The nanobody covered a mostly helical face of a DUF3310 domain-containing protein, where exposed hydrophobic side chains lay among acidic and a few basic ones, with loops at the edge. All structures and effects on binding described here are model predictions, untested by experiment.

Target sequence: MGGEHYRSPVQHWDYVELNGLRYTEGCATKYATRNRKKHEDPRQDLEKAIHYVEKVQDLYRNGVLLPRSAPVAITPDAFAAANGLTEDEAEVVRLLTFWESDPELTAALNLLRKMIEEVGA

Starting nanobody: QVQLVESGGGLVQAGGSLRLSCAASGFTSRPAIIWWYRQAPGKEREWVAAISLATGFTWYADSVKGRFTISRDNAKNTVYLQMNSLKPEDTAVYYCNVKPYLDDGGAERYWGQGTQVTVSA

Here is the predicted structure of the unmutated complex.
Amino acid sequence: MGGEHYRSPVQHWDYVELNGLRYTEGCATKYATRNRKKHEDPRQDLEKAIHYVEKVQDLYRNGVLLPRSAPVAITPDAFAAANGLTEDEAEVVRLLTFWESDPELTAALNLLRKMIEEVGA
Amino acid sequence: QVQLVESGGGLVQAGGSLRLSCAASGFTSRPAIIWWYRQAPGKEREWVAAISLATGFTWYADSVKGRFTISRDNAKNTVYLQMNSLKPEDTAVYYCNVKPYLDDGGAERYWGQGTQVTVSA
């Protein structure tokens, strides 16, 4: 386990495990927020995040994965504050935590694509 | 209490324009996405457009892209849906909605009463 992750009061794996996120949602939120401390090439992580959101969307469209309905133990805003997330990153986490339909997953994809475009700016 | 009030609906000829408003109040202090949906008689509600109040980012359903524009006035927590080049198939009740956090850690969608848009041939 990495050093600075252990000092956050709300680490990503706490967020995933305590809220009951599934594998694909966990990976999507991990890669959307992972490269904040050191960014040699943040595009690779954002592309991985997109890949996992596309997988959530595919599984949902095929009837394999249903939206999560359980209340969260850790809110997206508490996670965002504890980890210094940008507004875009926080919005992606909110969408992936509470999505219930295809438009919400599409919103997450569009935000991640916007974030990739901004890396070169 | 979260409250949503739509306005601006009416009767218009094909090719015309209307501007809908959604005044949202009762947020507990967090930025939210405001979503527009519509429901034609005998059909299910379908998503139309959305805007993030936090970031201003917008996205649209394919059926309205290029014809509808969503914008915001964050000072008033009001969102506008500018509908141009209207077609008879745009006839529907238009709803805005939000999905705030609940105190128990869940999230729930709140709908406005809707505003009727009728586009005559």

Numbering runs sequentially along each chain, without an antibody scheme. Edits are always in the binder, and each variant was compared with the template, the best design up to that point, initially the starting nanobody.

## Variant 1

S52A + K99L + D104E ranked far lower, and no reliable pose emerged. In CDR3, K99 had formed salt bridges with target E100 and E104 and a hydrogen bond to the target's F98 backbone, which a leucine side chain cannot do. S52 and D104 had only grazed the target, so K99L was the likeliest cause, though it was not isolated.

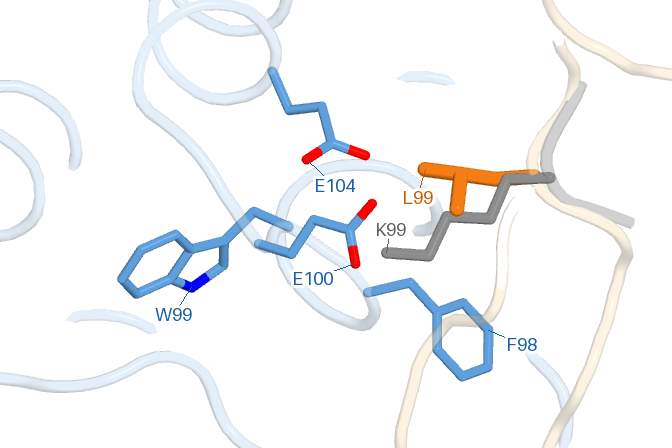
K99L laid onto the template's pose near target F98, E100 and E104, with the old side chain gray, the new one orange and target residues blue. Dashes in these pictures mark polar contacts in a single prediction; a bond that most other predictions lack is treated as absent in the text.

## Variant 2

With R109Y, computed binding fell sharply. This CDR3 arginine had also paired with target E100 and E104, and with tyrosine the model could not settle on a complex. The acidic patch apparently needed a positive partner here.

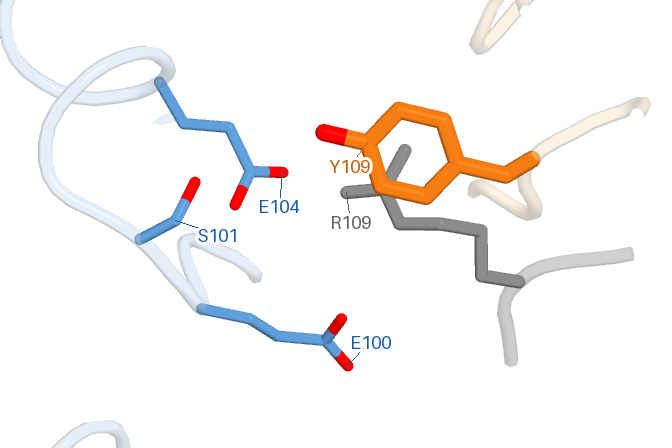
R109Y beside target E100, S101 and E104.

## Variant 3

G105R + R109K was predicted to be very damaging, leaving the pose uncertain. In CDR3, G105 had made a main-chain hydrogen bond with target V72. Lysine kept the charge at 109 but lacked arginine's broad hydrogen-bonding head; either edit could have been responsible.

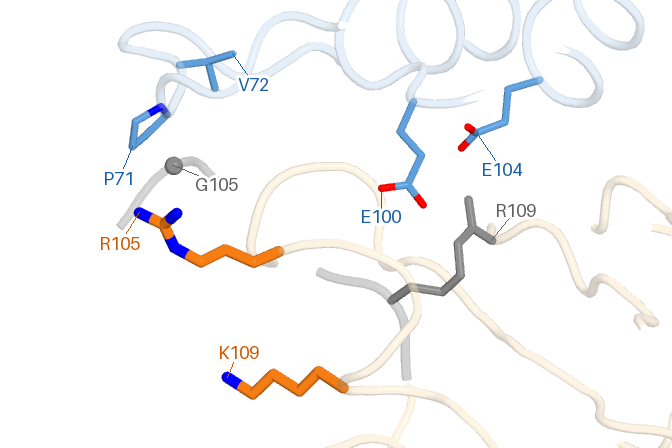
R109K and G105R laid onto the template's pose near target P71, V72, E100 and E104.

## Variant 4

W35I + Y101N ranked far below the template and could not be placed reliably. W35, in CDR1, had rested on target L95, P103 and E104. Y101, in CDR3, had lain against target P76, D77, R94 and F98, hydrogen-bonding to D77. Shrinking both aromatics probably removed too much packing surface.

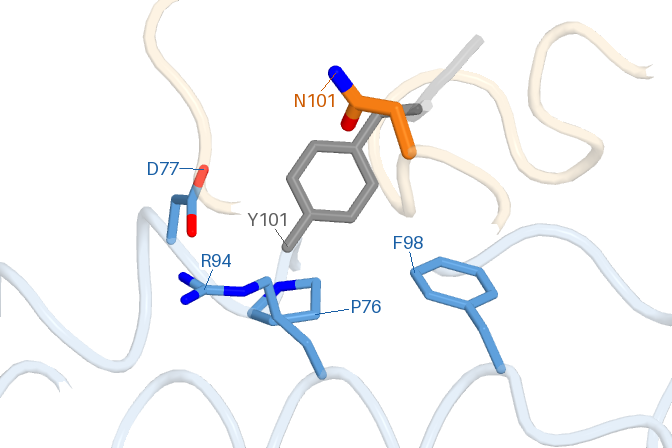
Y101N laid onto the template's pose among target P76, D77, R94 and F98.

## Variant 5

Computed binding dropped steeply for P31L + I33V, both in CDR1, and no clear pose remained. P31 had only brushed target E87, while I33 had packed against target E91 and L95. Valine may have fallen short of that surface, or losing proline may have reshaped the loop.

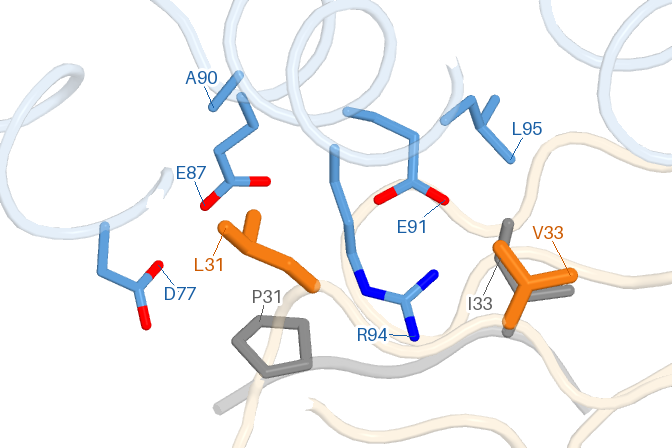
I33V and P31L near target E87, E91, R94 and L95.

## Variant 6

R30G + F57Y + Y101F ranked lower. Glycine gave up the CDR1 salt bridge to target D77, and F101 lost its contacts with target P76 and D77 while keeping R94 and F98. In CDR2, Y57 held target L111 and K114 but not N110. Binder S52 and W59 gained hydrogen bonds, but K99 lost target E104 and W35 left target L95. No single edit could be blamed.

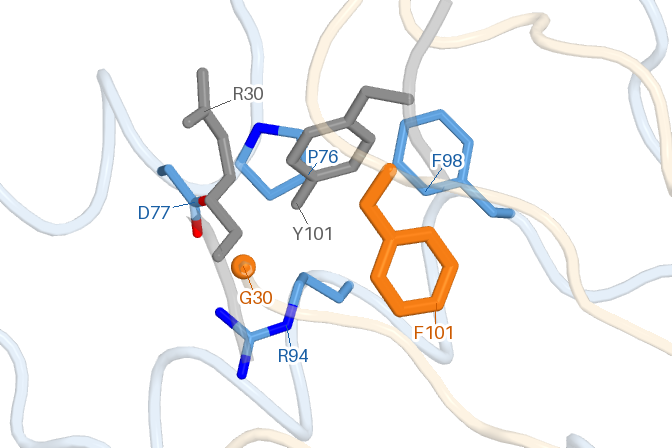
Y101F and R30G with target P76, D77, R94 and F98.

## Variant 7

Y101L was predicted to be advantageous and became the template. Leucine kept target F98 and picked up T75, giving up P76, R94 and the hydrogen bond to D77. A hydrophobic side chain against target F98 seemed sufficient, although the contacts did not explain the gain.

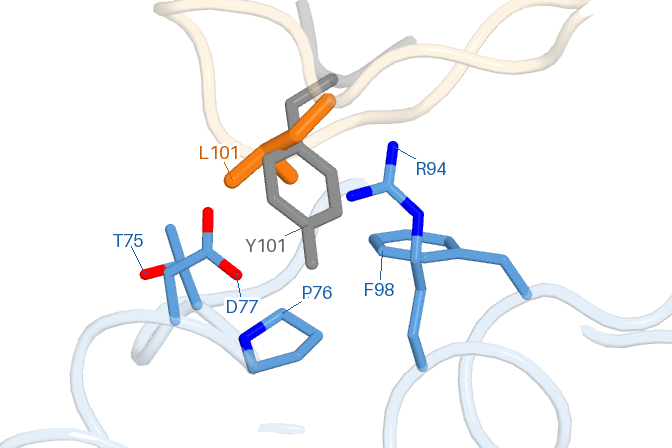
Y101L among target T75, P76, D77, R94 and F98.

## Variant 8

T55I sent computed binding far down, with no dependable pose. T55, in CDR2, had sat at the fringe of target E87 and D88. A larger, nonpolar side chain may have fitted poorly in this template, but such light contacts hardly explained the size of the loss.

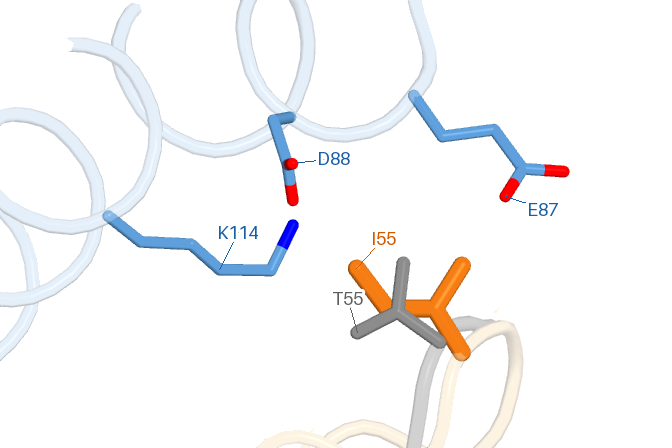
T55I laid onto the template's pose near target E87, D88 and K114.

## Variant 9

G105N also ranked far lower and gave no convincing complex. The glycine's bond to target V72 used only backbone atoms, so a side chain presumably crowded that close approach or disfavored the loop's conformation. The same could have happened with G105R.

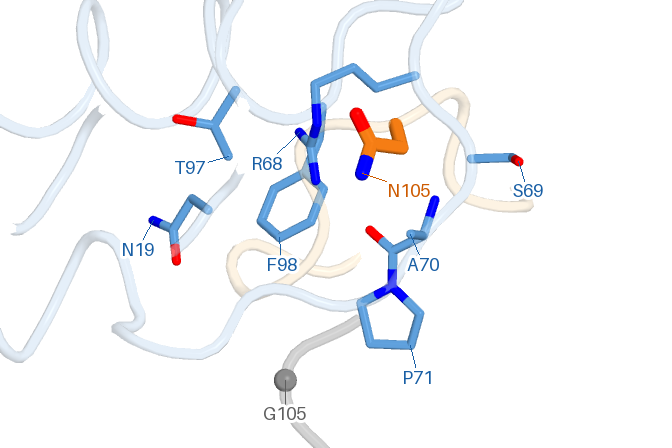
G105N laid onto the template's pose near target A70, P71, T97 and F98.

## Variant 10

A54S was predicted to be damaging. The CDR2 alanine had packed on target E87, which serine scarcely reached. Farther away, binder W35 lost target A107 and binder K99 lost its salt bridge to target E104, suggesting that a small polar change had shifted the whole fit.

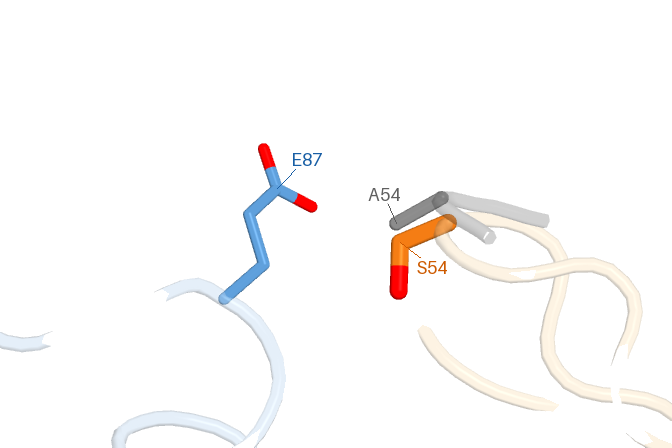
A54S beside target E87.

## Variant 11

P31K + L101Y + D104S ranked far higher and was carried forward. Where proline had made no lasting contact, K31 formed a salt bridge with target E87 and packed on target R94, despite their like charges. The restored Y101 lay on target R94 and F98, and S104, like the aspartate, only skimmed target P71 and V72.

Elsewhere, binder T55 settled on target E87 and binder W59 bonded to the target's A107 backbone, while binder W35 left target L95. Adding a positive charge and removing a negative one plausibly suited this acidic face, but the credit belonged to the set.

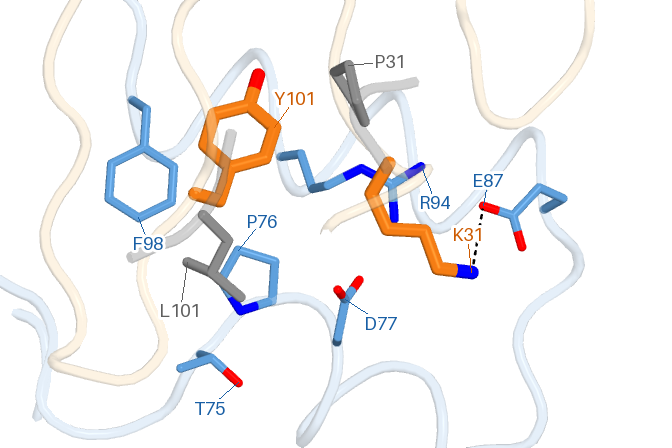
L101Y and P31K with target T75, D77, E87, R94 and F98.

## Variant 12

K31E + I33K + A107Y lowered computed binding greatly, and the pose became uncertain. The edits reversed the charge facing target E87, put a charge where I33 had packed on target E91 and L95, and enlarged the CDR3 alanine lying against target F98. Any of these might have been enough.

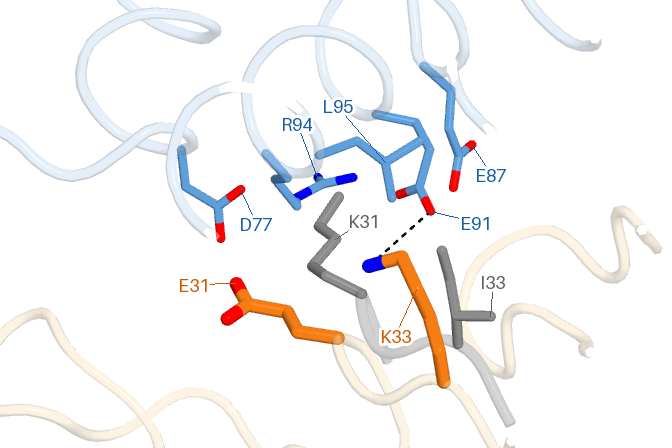
K31E and I33K near target D77, E87, E91, R94 and L95.

## Variant 13

T55I, now on the K31 template, ranked lower. This time the complex held, with isoleucine keeping target E87 and reaching target L111. However, binder K31 lost its salt bridge to target E87, which may have outweighed the added hydrophobic contact.

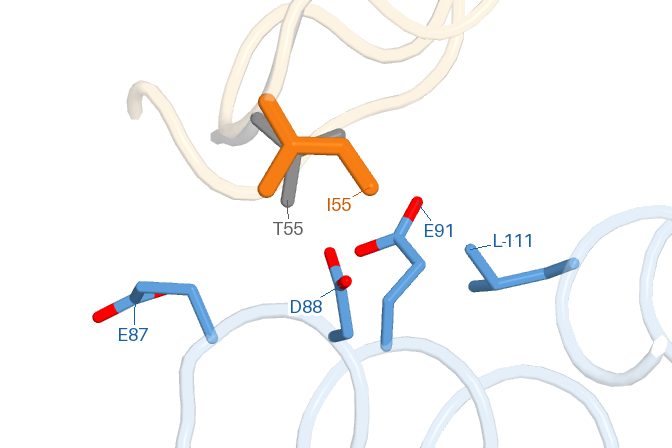
T55I with target E87, D88, E91 and L111.

## Variant 14

K31R + W35T was predicted to be severely damaging and yielded no trustworthy pose. Arginine preserved the charge facing target E87, whereas threonine removed the ring covering target P103 and E104. Both variants that replaced W35 had fared badly, which implicated the tryptophan, though each carried another edit.

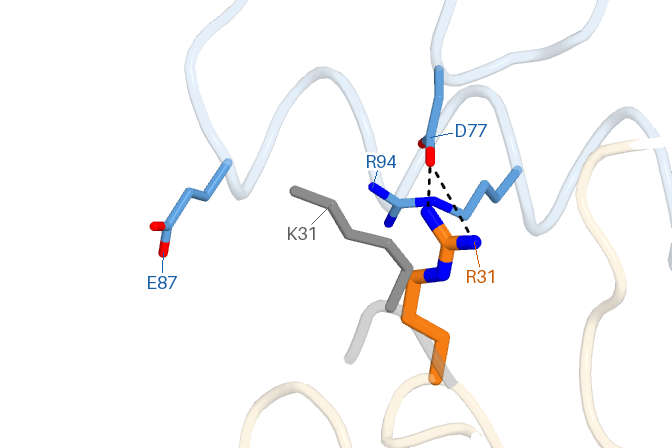
K31R near target D77, E87 and R94.

## Variant 15

S52L + Y101R + S104K ranked far lower, again without a defined complex. Leucine could not keep the hydrogen bond from S52, in CDR2, to target E91. Arginine brought a positive charge to where tyrosine had packed on target R94 and F98, and lysine added bulk near target V72. Extra positive charge evidently did not guarantee a gain.

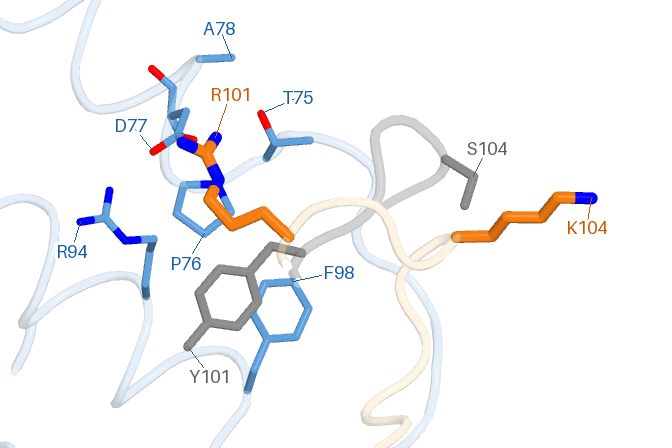
Y101R and S104K laid onto the template's pose near target T75, D77, R94 and F98.

## Variant 16

Computed binding went far down with K31Q. Glutamine turned to pack on and hydrogen-bond with target D77, abandoning target R94 and the salt bridge to E87. This single edit showed that the lysine mattered in this template, most likely through its charge.

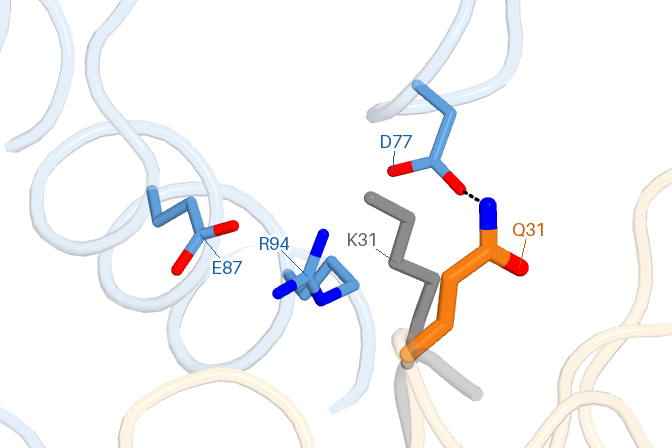
K31Q with target D77, E87 and R94.

## Variant 17

S104L ranked far below the template. Leucine packed on target V72 and T75, much more closely than serine had, and took over the main-chain hydrogen bond to V72 from binder G105. The added contact seemed to come at the cost of pulling CDR3 out of register.

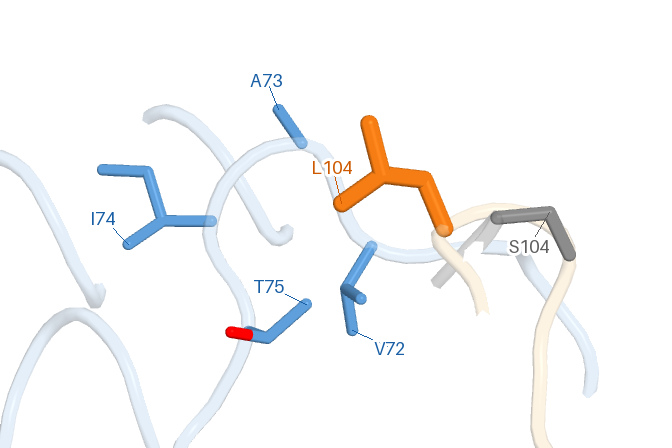
S104L beside target V72, A73, I74 and T75.

## Variant 18

T55I + P100L raised computed binding and became the template. I55 now packed against target E87, D88, E91 and L111, and binder K31 traded its salt bridge with target E87 for one with D77. Neither proline nor leucine at CDR3 position 100 made a persistent target contact. Since T55I alone had ranked lower on the same template, P100L made the difference, perhaps by relaxing the loop, although it was never tried by itself.

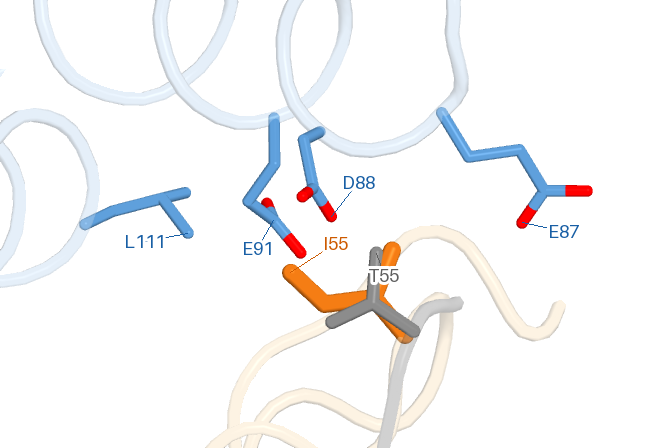
T55I against target E87, D88, E91 and L111.

## The final design

Variant 18 was the best overall, ranking far above the start with a confidently predicted interface. It carried P31K + T55I + P100L + D104S, with position 101 back to tyrosine.

Final sequence: QVQLVESGGGLVQAGGSLRLSCAASGFTSRKAIIWWYRQAPGKEREWVAAISLAIGFTWYADSVKGRFTISRDNAKNTVYLQMNSLKPEDTAVYYCNVKLYLDSGGAERYWGQGTQVTVSA

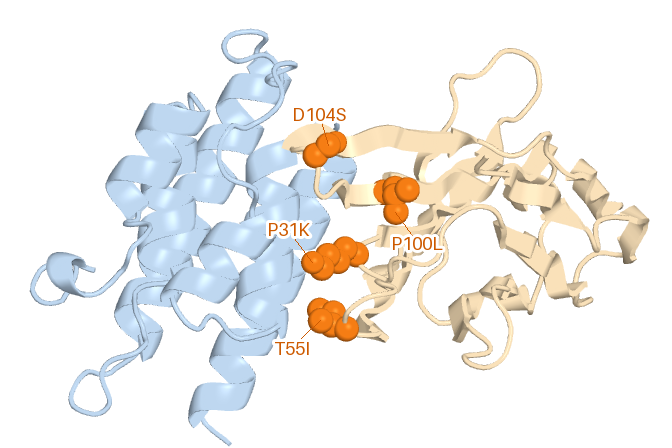
The final complex, with the target pale blue, the binder pale orange and side chains that differ from the start as orange spheres.

## What the target wants

The predictions favored positive charges placed against particular carboxylates: binder K99 and R109 at target E100 and E104, and binder K31 at target D77 or E87. Between these, they favored hydrophobic packing, with binder I33 on target E91 and L95, W35 and framework W47 on target P103, and F57 and W59 along the target helix from A107 to K114. Target F98 was covered by binder A107 and by tyrosine or leucine at 101, and binder S52 supplied a hydrogen bond to target E91. Several of these assignments rested only on contacts or combined edits.

The predictions also favored keeping the binder small at the edges, with alanine at 54, serine at 104 and glycine at 105. They argued against neutralizing 31 or 109, adding bulk beside target V72, and, less directly, shrinking W35 or removing K99. Isoleucine at 55 was favored only together with leucine at 100.